Researcher: The binder covers a face made mostly of β-strands on the epsilon subunit of F0F1 ATP synthase, from an alphaproteobacterium.

The target is: MTKLQFELVSPEGSVLSAQVDSVRVPSSEGEFGALARHSPLMAIIATARDADSPVILEVSNDGTISQYQIEGGFVDVTPLSVSVLATQITKL

The starting nanobody, numbered sequentially rather than by an antibody scheme, is: EVQLVESGGGLVQTGGSLRLSCTASGSLSSLNAMGWYRQVPGTQYELVAGINSGGTTVYEDSVKGRFTISRDNAKNTLYLQMNSLKPEDTGMYYCAGFSKRLKKLSWGQGTQVTVSS

Modelled complex:
Amino acid sequence: MTKLQFELVSPEGSVLSAQVDSVRVPSSEGEFGALARHSPLMAIIATARDADSPVILEVSNDGTISQYQIEGGFVDVTPLSVSVLATQITKL
Amino acid sequence: EVQLVESGGGLVQTGGSLRLSCTASGSLSSLNAMGWYRQVPGTQYELVAGINSGGTTVYEDSVKGRFTISRDNAKNTLYLQMNSLKPEDTGMYYCAGFSKRLKKLSWGQGTQVTVSS
Repeated sequence: MTKLQFELVSPEGSVLSAQVDSVRVPSSEGEFGALARHSPLMAIIATARDADSPVILEVSNDGTISQYQIEGGFVDVTPLSVSVLATQITKL
Repeated sequence: EVQLVESGGGLVQTGGSLRLSCTASGSLSSLNAMGWYRQVPGTQYELVAGINSGGTTVYEDSVKGRFTISRDNAKNTLYLQMNSLKPEDTGMYYCAGFSKRLKKLSWGQGTQVTVSS
């Protein structure tokens, strides 16, 4: 399975920098999945509507799903990598 | 380390324009993606506009058609042109930049934009 370089960063530093299988991104225009060699795009990360509806990014790697609550950011997708740049990131 | 410094904020009337600038201590071309965020104290940071190294841009819906983000690598500066300003645009504006090499998202100290009615 082809791996995707994924960068998840905040002003405090890198939360994850790894080769992963896929990333499900909660964009303001709808959730999408990013795989290796995905077409280039940029998107704004969705804004939480309230405390009961957190914005969740999912990372799939080797059969394991990792979830992160994120605030304030955007995603930059290239064929080589996906970078999620957020102001706050909490691994769940 | 990349240090970012914003400038160009100020007080302006509704309908006016401002251009924000963000200069970097290192080469701006080393940043894989950059953006402008804004905040009214006590609220969440809101991404206003983003741009990547390939020139692709993204805009928050409320600023589309009014704001333009751009990079000038020769001047080592990121810009935000803000036209048709509204009181709702009032806030502290921050420049942010991501370096994949350093695995770091850098922020400036901010520049205040105040739009009076």

What is that face like?

Modeller: It has hydrophobic patches around target M42, I44 and F74 and around V9, P11 and L85, with acidic E7 and D76 nearby. All structures and outcomes here are computed, not measured.

Researcher: In the binder's CDR2, N52 hydrogen-bonds to target D76 and touches M42, while V58 rests on target M42, A43 and I44. In CDR3, K103 contacts target E7 and S17. What does N52→K + V58→Y + K103→N do?

Modeller: Predicted affinity is far lower. No reliable pose emerges, so contacts cannot single out a cause.

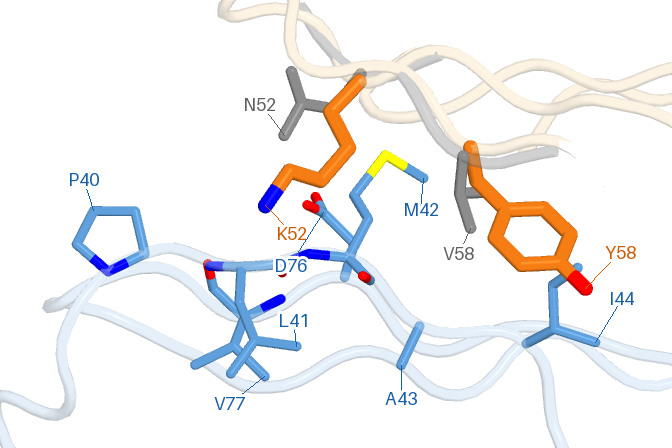
V58→Y and N52→K are overlaid on the earlier pose near target M42, I44 and D76, with old side chains gray, new ones orange and target residues blue. Dashes in these pictures mark polar contacts in a single prediction; only those that persist from model to model count as bonds in the text.

Researcher: And N32→R + A33→Y + K100→Q? In CDR1, N32 grazes target D76 and A33 touches F74; CDR3's K100 hydrogen-bonds to target S81.

Modeller: That is a predicted loss. Y33 adds target L85, but R32 only brushes the surface, Q100 has no stable partner, and binder F98 leaves target S83. The lost contacts may outweigh the added packing.

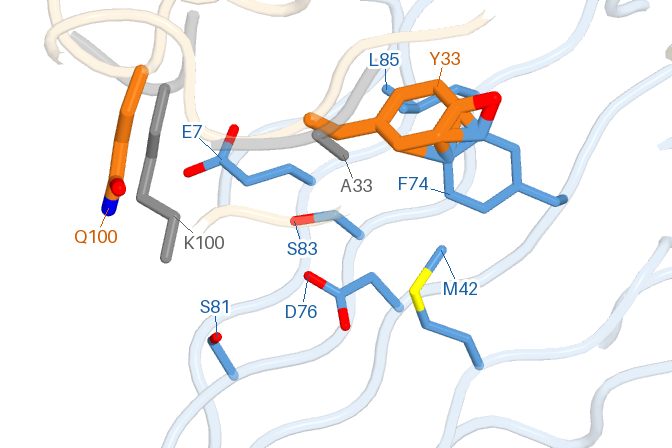
A33→Y and K100→Q appear with target F74, S81 and L85.

Researcher: Binder T56, like N52, lies against target M42. What about N52→I + T56→V + K103→V?

Modeller: The modelled interface deteriorates sharply, leaving no dependable pose. These hydrocarbon side chains cannot reproduce the polar bonds to target D76 and E7, which may be why.

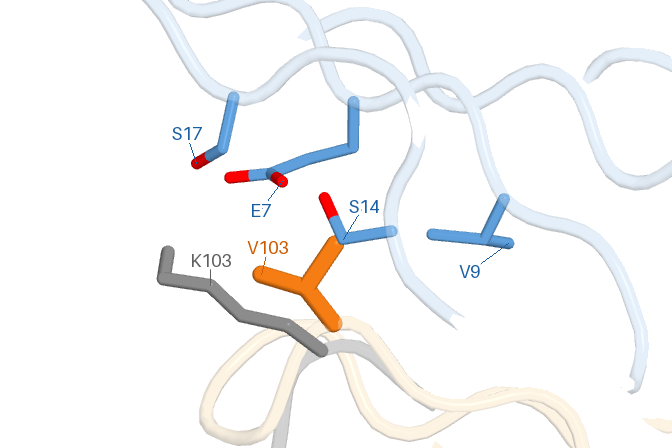
K103→V is overlaid on the earlier pose beside target E7 and S17.

Researcher: Take I51→L + T56→L + F98→I. I51 skims target M42, T56 rests on it, and F98 covers target E7, V9, S83 and L85.

Modeller: The score is essentially unchanged, so the starting design stays the baseline. L56 spreads across target P40, L41 and M42, while I98 keeps only V9 and L85. An aromatic ring seems dispensable at 98.

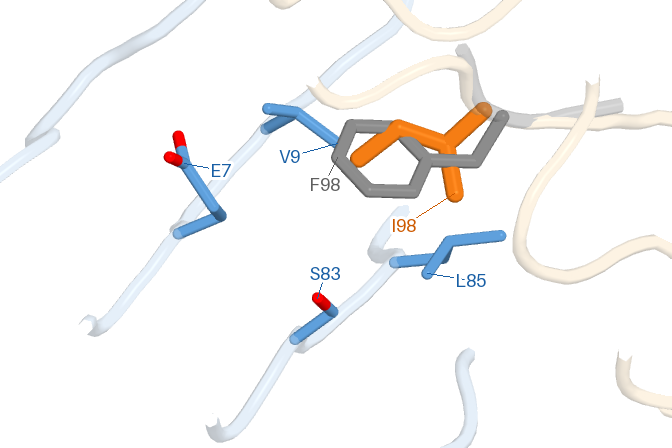
F98→I is shown with target E7, V9, S83 and L85.

Researcher: How does M34→E + N52→R + L105→W fare? M34 grazes target F74, N52 bonds to D76, and CDR3's L105 sits on target S10 and P11.

Modeller: It is predicted to weaken binding. Yet R52 forms a salt bridge with target D76 plus backbone hydrogen bonds, and W105 covers more surface. Binder T56 does lose target M42, and E34 puts a charge at a position that usually faces the nanobody's core, so either could contribute.

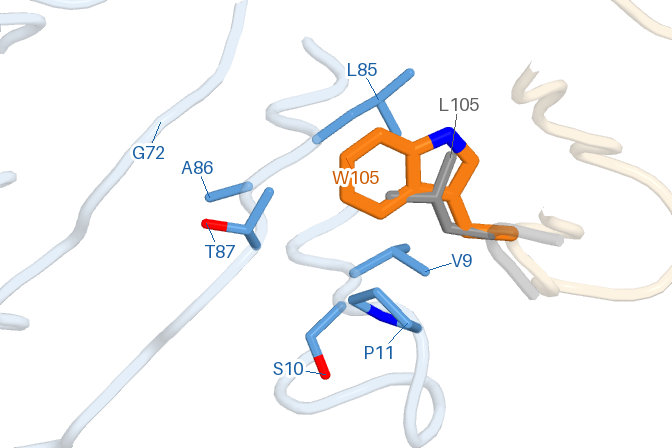
L105→W is drawn with target V9, P11, L85 and T87.

Researcher: What of N52→R + K103→G + L105→Y, where the old residues meet target D76, E7 and P11 respectively?

Modeller: This design is inferior by the score. Y105 adds target V9 and L85, but G103 gives up the salt bridge. R52 again pairs with target D76 while binder T56 loses M42, suggesting that the long arginine disturbs CDR2 packing.

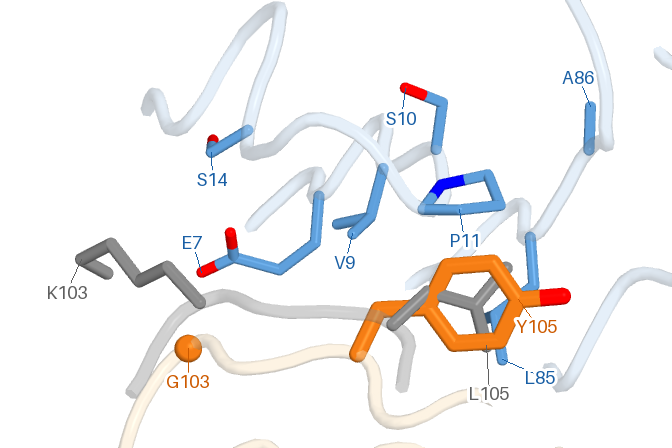
L105→Y and K103→G appear with target E7, V9, P11 and L85.

Researcher: Consider G50→A + T56→M + F98→L. G50 hardly reaches target M42, T56 touches it, and F98 spans target E7, V9, S83 and L85.

Modeller: Predicted affinity is higher, and all three swaps enter the baseline. A50's methyl meets target F74, M56 covers P40, L41 and M42, and L98 holds V9 and L85. Similar contacts at 56 and 98 came with no gain earlier, so A50 may matter, though nothing isolates it.

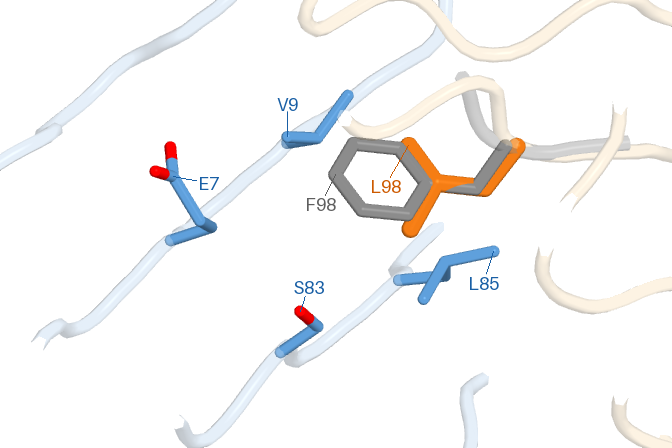
F98→L is shown beside target V9 and L85.

Researcher: What about I51→M + V58→T + L105→K? I51 skims target M42, V58 contacts M42 and I44, and L105 now touches S10, P11 and L85.

Modeller: The modelled interface deteriorates. M51 remains marginal, T58 loses target I44, and K105 only grazes P11. Polar groups probably suit these hydrophobic patches poorly.

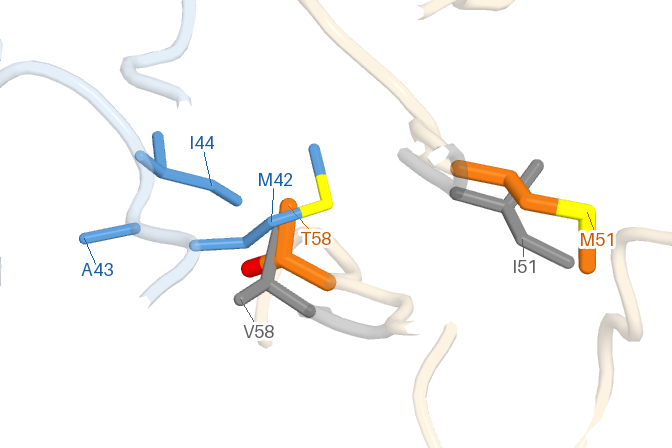
V58→T and I51→M are drawn with target M42, A43 and I44.

Researcher: And N52→M + M56→W + K103→Q? N52 bonds to target D76, M56 covers P40 through M42, and K103 now bonds to target S17.

Modeller: The predicted loss is large, with no trustworthy pose. Methionine cannot replace asparagine's hydrogen bond, but the other swaps could share the blame.

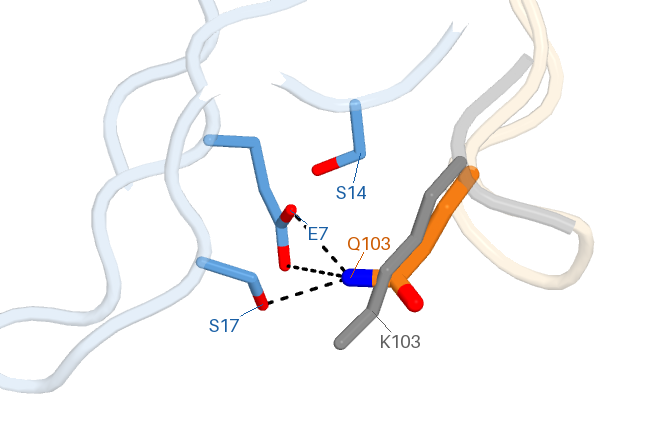
K103→Q is shown near target E7, S14 and S17.

Researcher: Suppose M56→L + K103→F + L105→F, replacing residues that lie on target M42, S17 and P11 respectively.

Modeller: Predicted affinity is lower. L56 keeps methionine's partners, F105 adds target V9, and F103 lies against E7 and S17 without hydrogen-bonding. A ring may be a poor substitute for lysine on that polar edge.

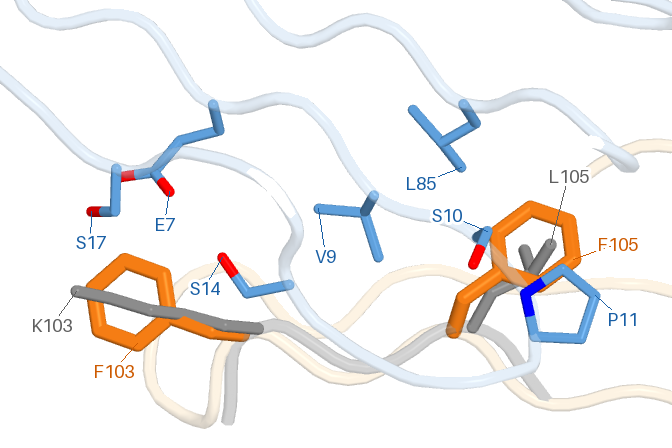
L105→F and K103→F appear with target E7, V9, P11 and S17.

Researcher: How about A33→P + N52→W + L98→F? A33 touches target F74, N52 contacts M42 and D76, and L98 holds V9 and L85.

Modeller: It is far inferior by the score, and its placement is unresolved. The starting design accommodates F98, so suspicion falls on proline constraining the backbone or tryptophan crowding position 52.

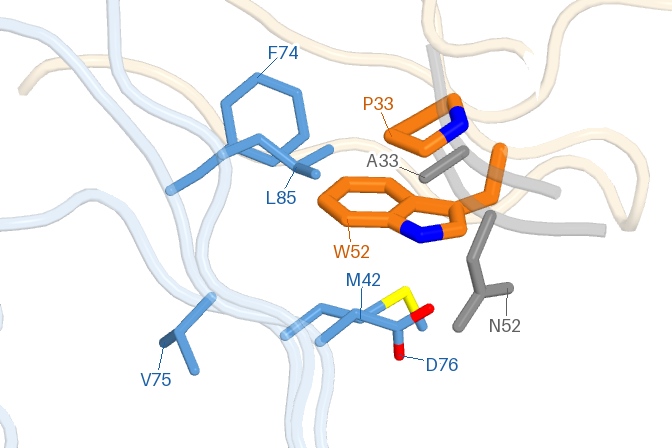
N52→W and A33→P are drawn with target M42, F74 and D76.

Researcher: In M34→Y + Y59→W + L105→D, the first two old residues just brush target F74 and I44, while L105 sits on S10, P11 and L85. What happens?

Modeller: Binding is predicted to weaken. Both new rings stay marginal, D105 makes only glancing contact, and binder K103 loses its bond to target S17. As with lysine, a charge at 105 appears to sacrifice hydrophobic packing.

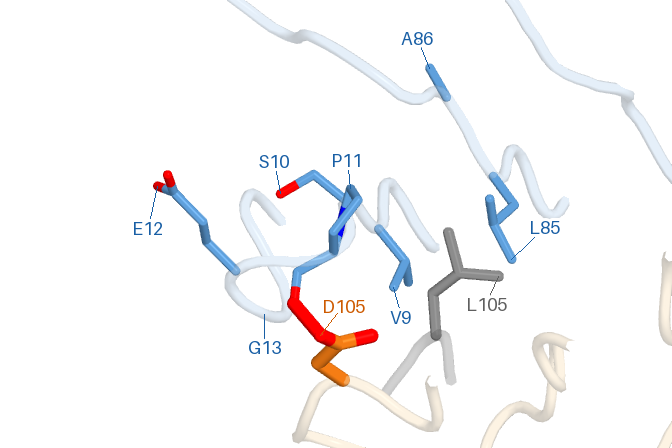
L105→D is shown with target S10, P11, G13 and L85.

Researcher: What does A33→Q + V58→L + L102→Y do? A33 touches target F74, V58 meets M42 and I44, and CDR3's L102 has no regular partner.

Modeller: The modelled interface improves, making this the baseline. Q33 lies against target F74 and L85 and hydrogen-bonds to D76 and S83. L58 reaches target M42, A43, I44 and F74, while Y102 makes no lasting contact. Binder L105 also gains a backbone hydrogen bond to target S10. Q33's amide and L58's longer reach plausibly help, though their shares are unknown.

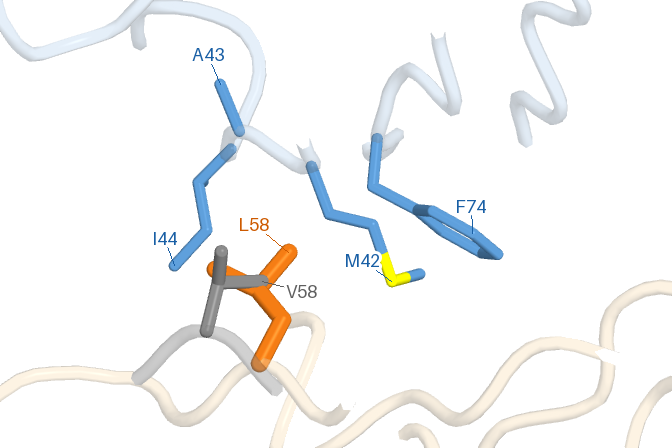
V58→L appears with target M42, A43, I44 and F74.

Researcher: And S30→I + L31→F + L98→Y? Neither CDR1 residue steadily contacts the target, while L98 holds target V9 and L85.

Modeller: The result is a predicted loss. I30 and F31 remain unengaged, and Y98 hydrogen-bonds to target E7. However, binder K103 loses the salt bridge it has to E7 in the baseline, and framework residues Y37 and L47 lose contacts with target G72 and I44.

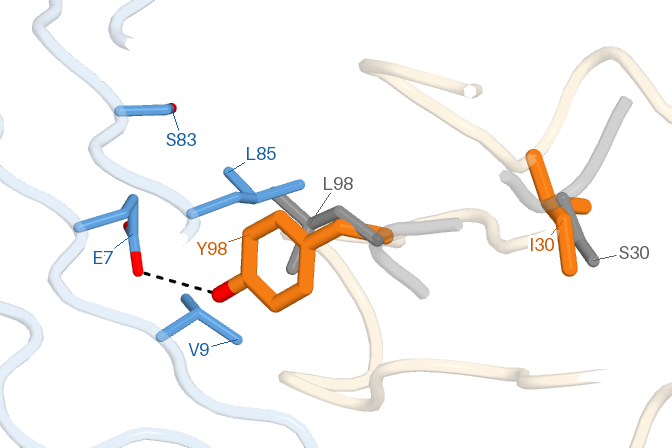
L98→Y and S30→I are shown with target E7, V9 and L85.

Researcher: What about L31→F + L98→Y + R101→A? Of the old residues, only L98 consistently touches the target, at V9 and L85.

Modeller: Predicted affinity is about level with the baseline. Y98 again bonds to target E7, whose salt bridge passes from binder K103 to K100. The preceding loss may therefore reflect S30→I, or R101→A may compensate here; neither position has contacts that settle it.

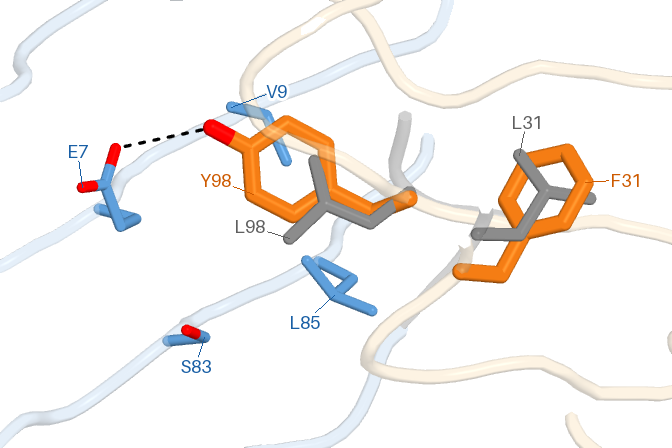
L98→Y and L31→F are drawn with target E7, V9 and L85.

Researcher: And L98→Y + K100→P + R101→A? L98 rests on target V9 and L85, while K100 and R101 lack stable partners in the baseline.

Modeller: There is no appreciable predicted change. Y98 keeps leucine's partners, and P100 and A101 stay unengaged, so this stretch of CDR3 seems tolerant.

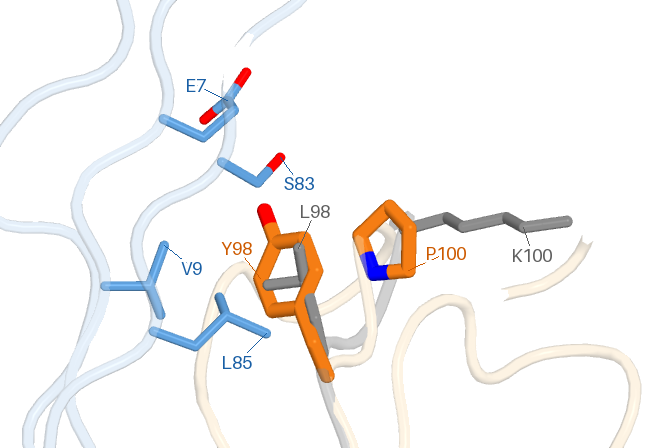
L98→Y and K100→P appear with target E7, V9, S83 and L85.

Researcher: Which design is best overall?

Modeller: The one combining G50→A + T56→M + F98→L with A33→Q + V58→L + L102→Y. Its predicted affinity is far higher than the starting design's, with moderate confidence in the modelled interface.

Its sequence is: EVQLVESGGGLVQTGGSLRLSCTASGSLSSLNQMGWYRQVPGTQYELVAAINSGGMTLYEDSVKGRFTISRDNAKNTLYLQMNSLKPEDTGMYYCAGLSKRYKKLSWGQGTQVTVSS

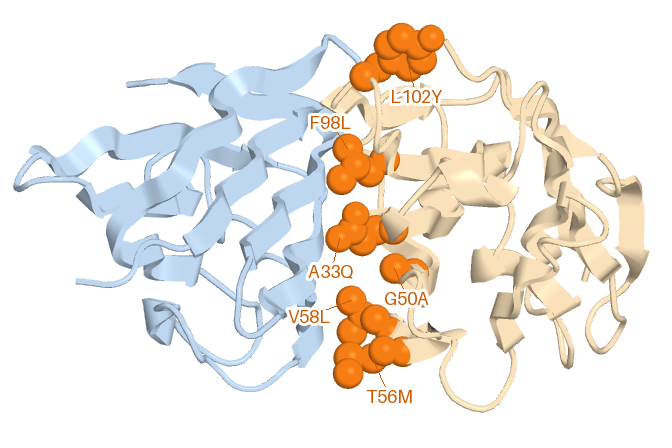
The final complex shows the target in pale blue, the binder in pale orange and changed side chains as orange spheres.

Researcher: What does this target want from a binder?

Modeller: The predictions favor alanine at binder position 50, methionine at 56 and leucine at 58 over the patch around target M42, I44 and F74. Leucines at 98 and 105 suit target V9, P11 and L85, although 98 tolerates other hydrophobic residues. Framework Y37, L47 and W107 complete the cover. At the polar edges, the predictions favor binder Q33 and N52 bonding to target D76, and K103 near E7.

Since swaps come in groups, the warnings are inferences: avoid replacing N52 or K103, putting a polar residue at 58, or putting a charge at 105. Aromatic rings at 105 add contacts, yet every design carrying one is a predicted loss.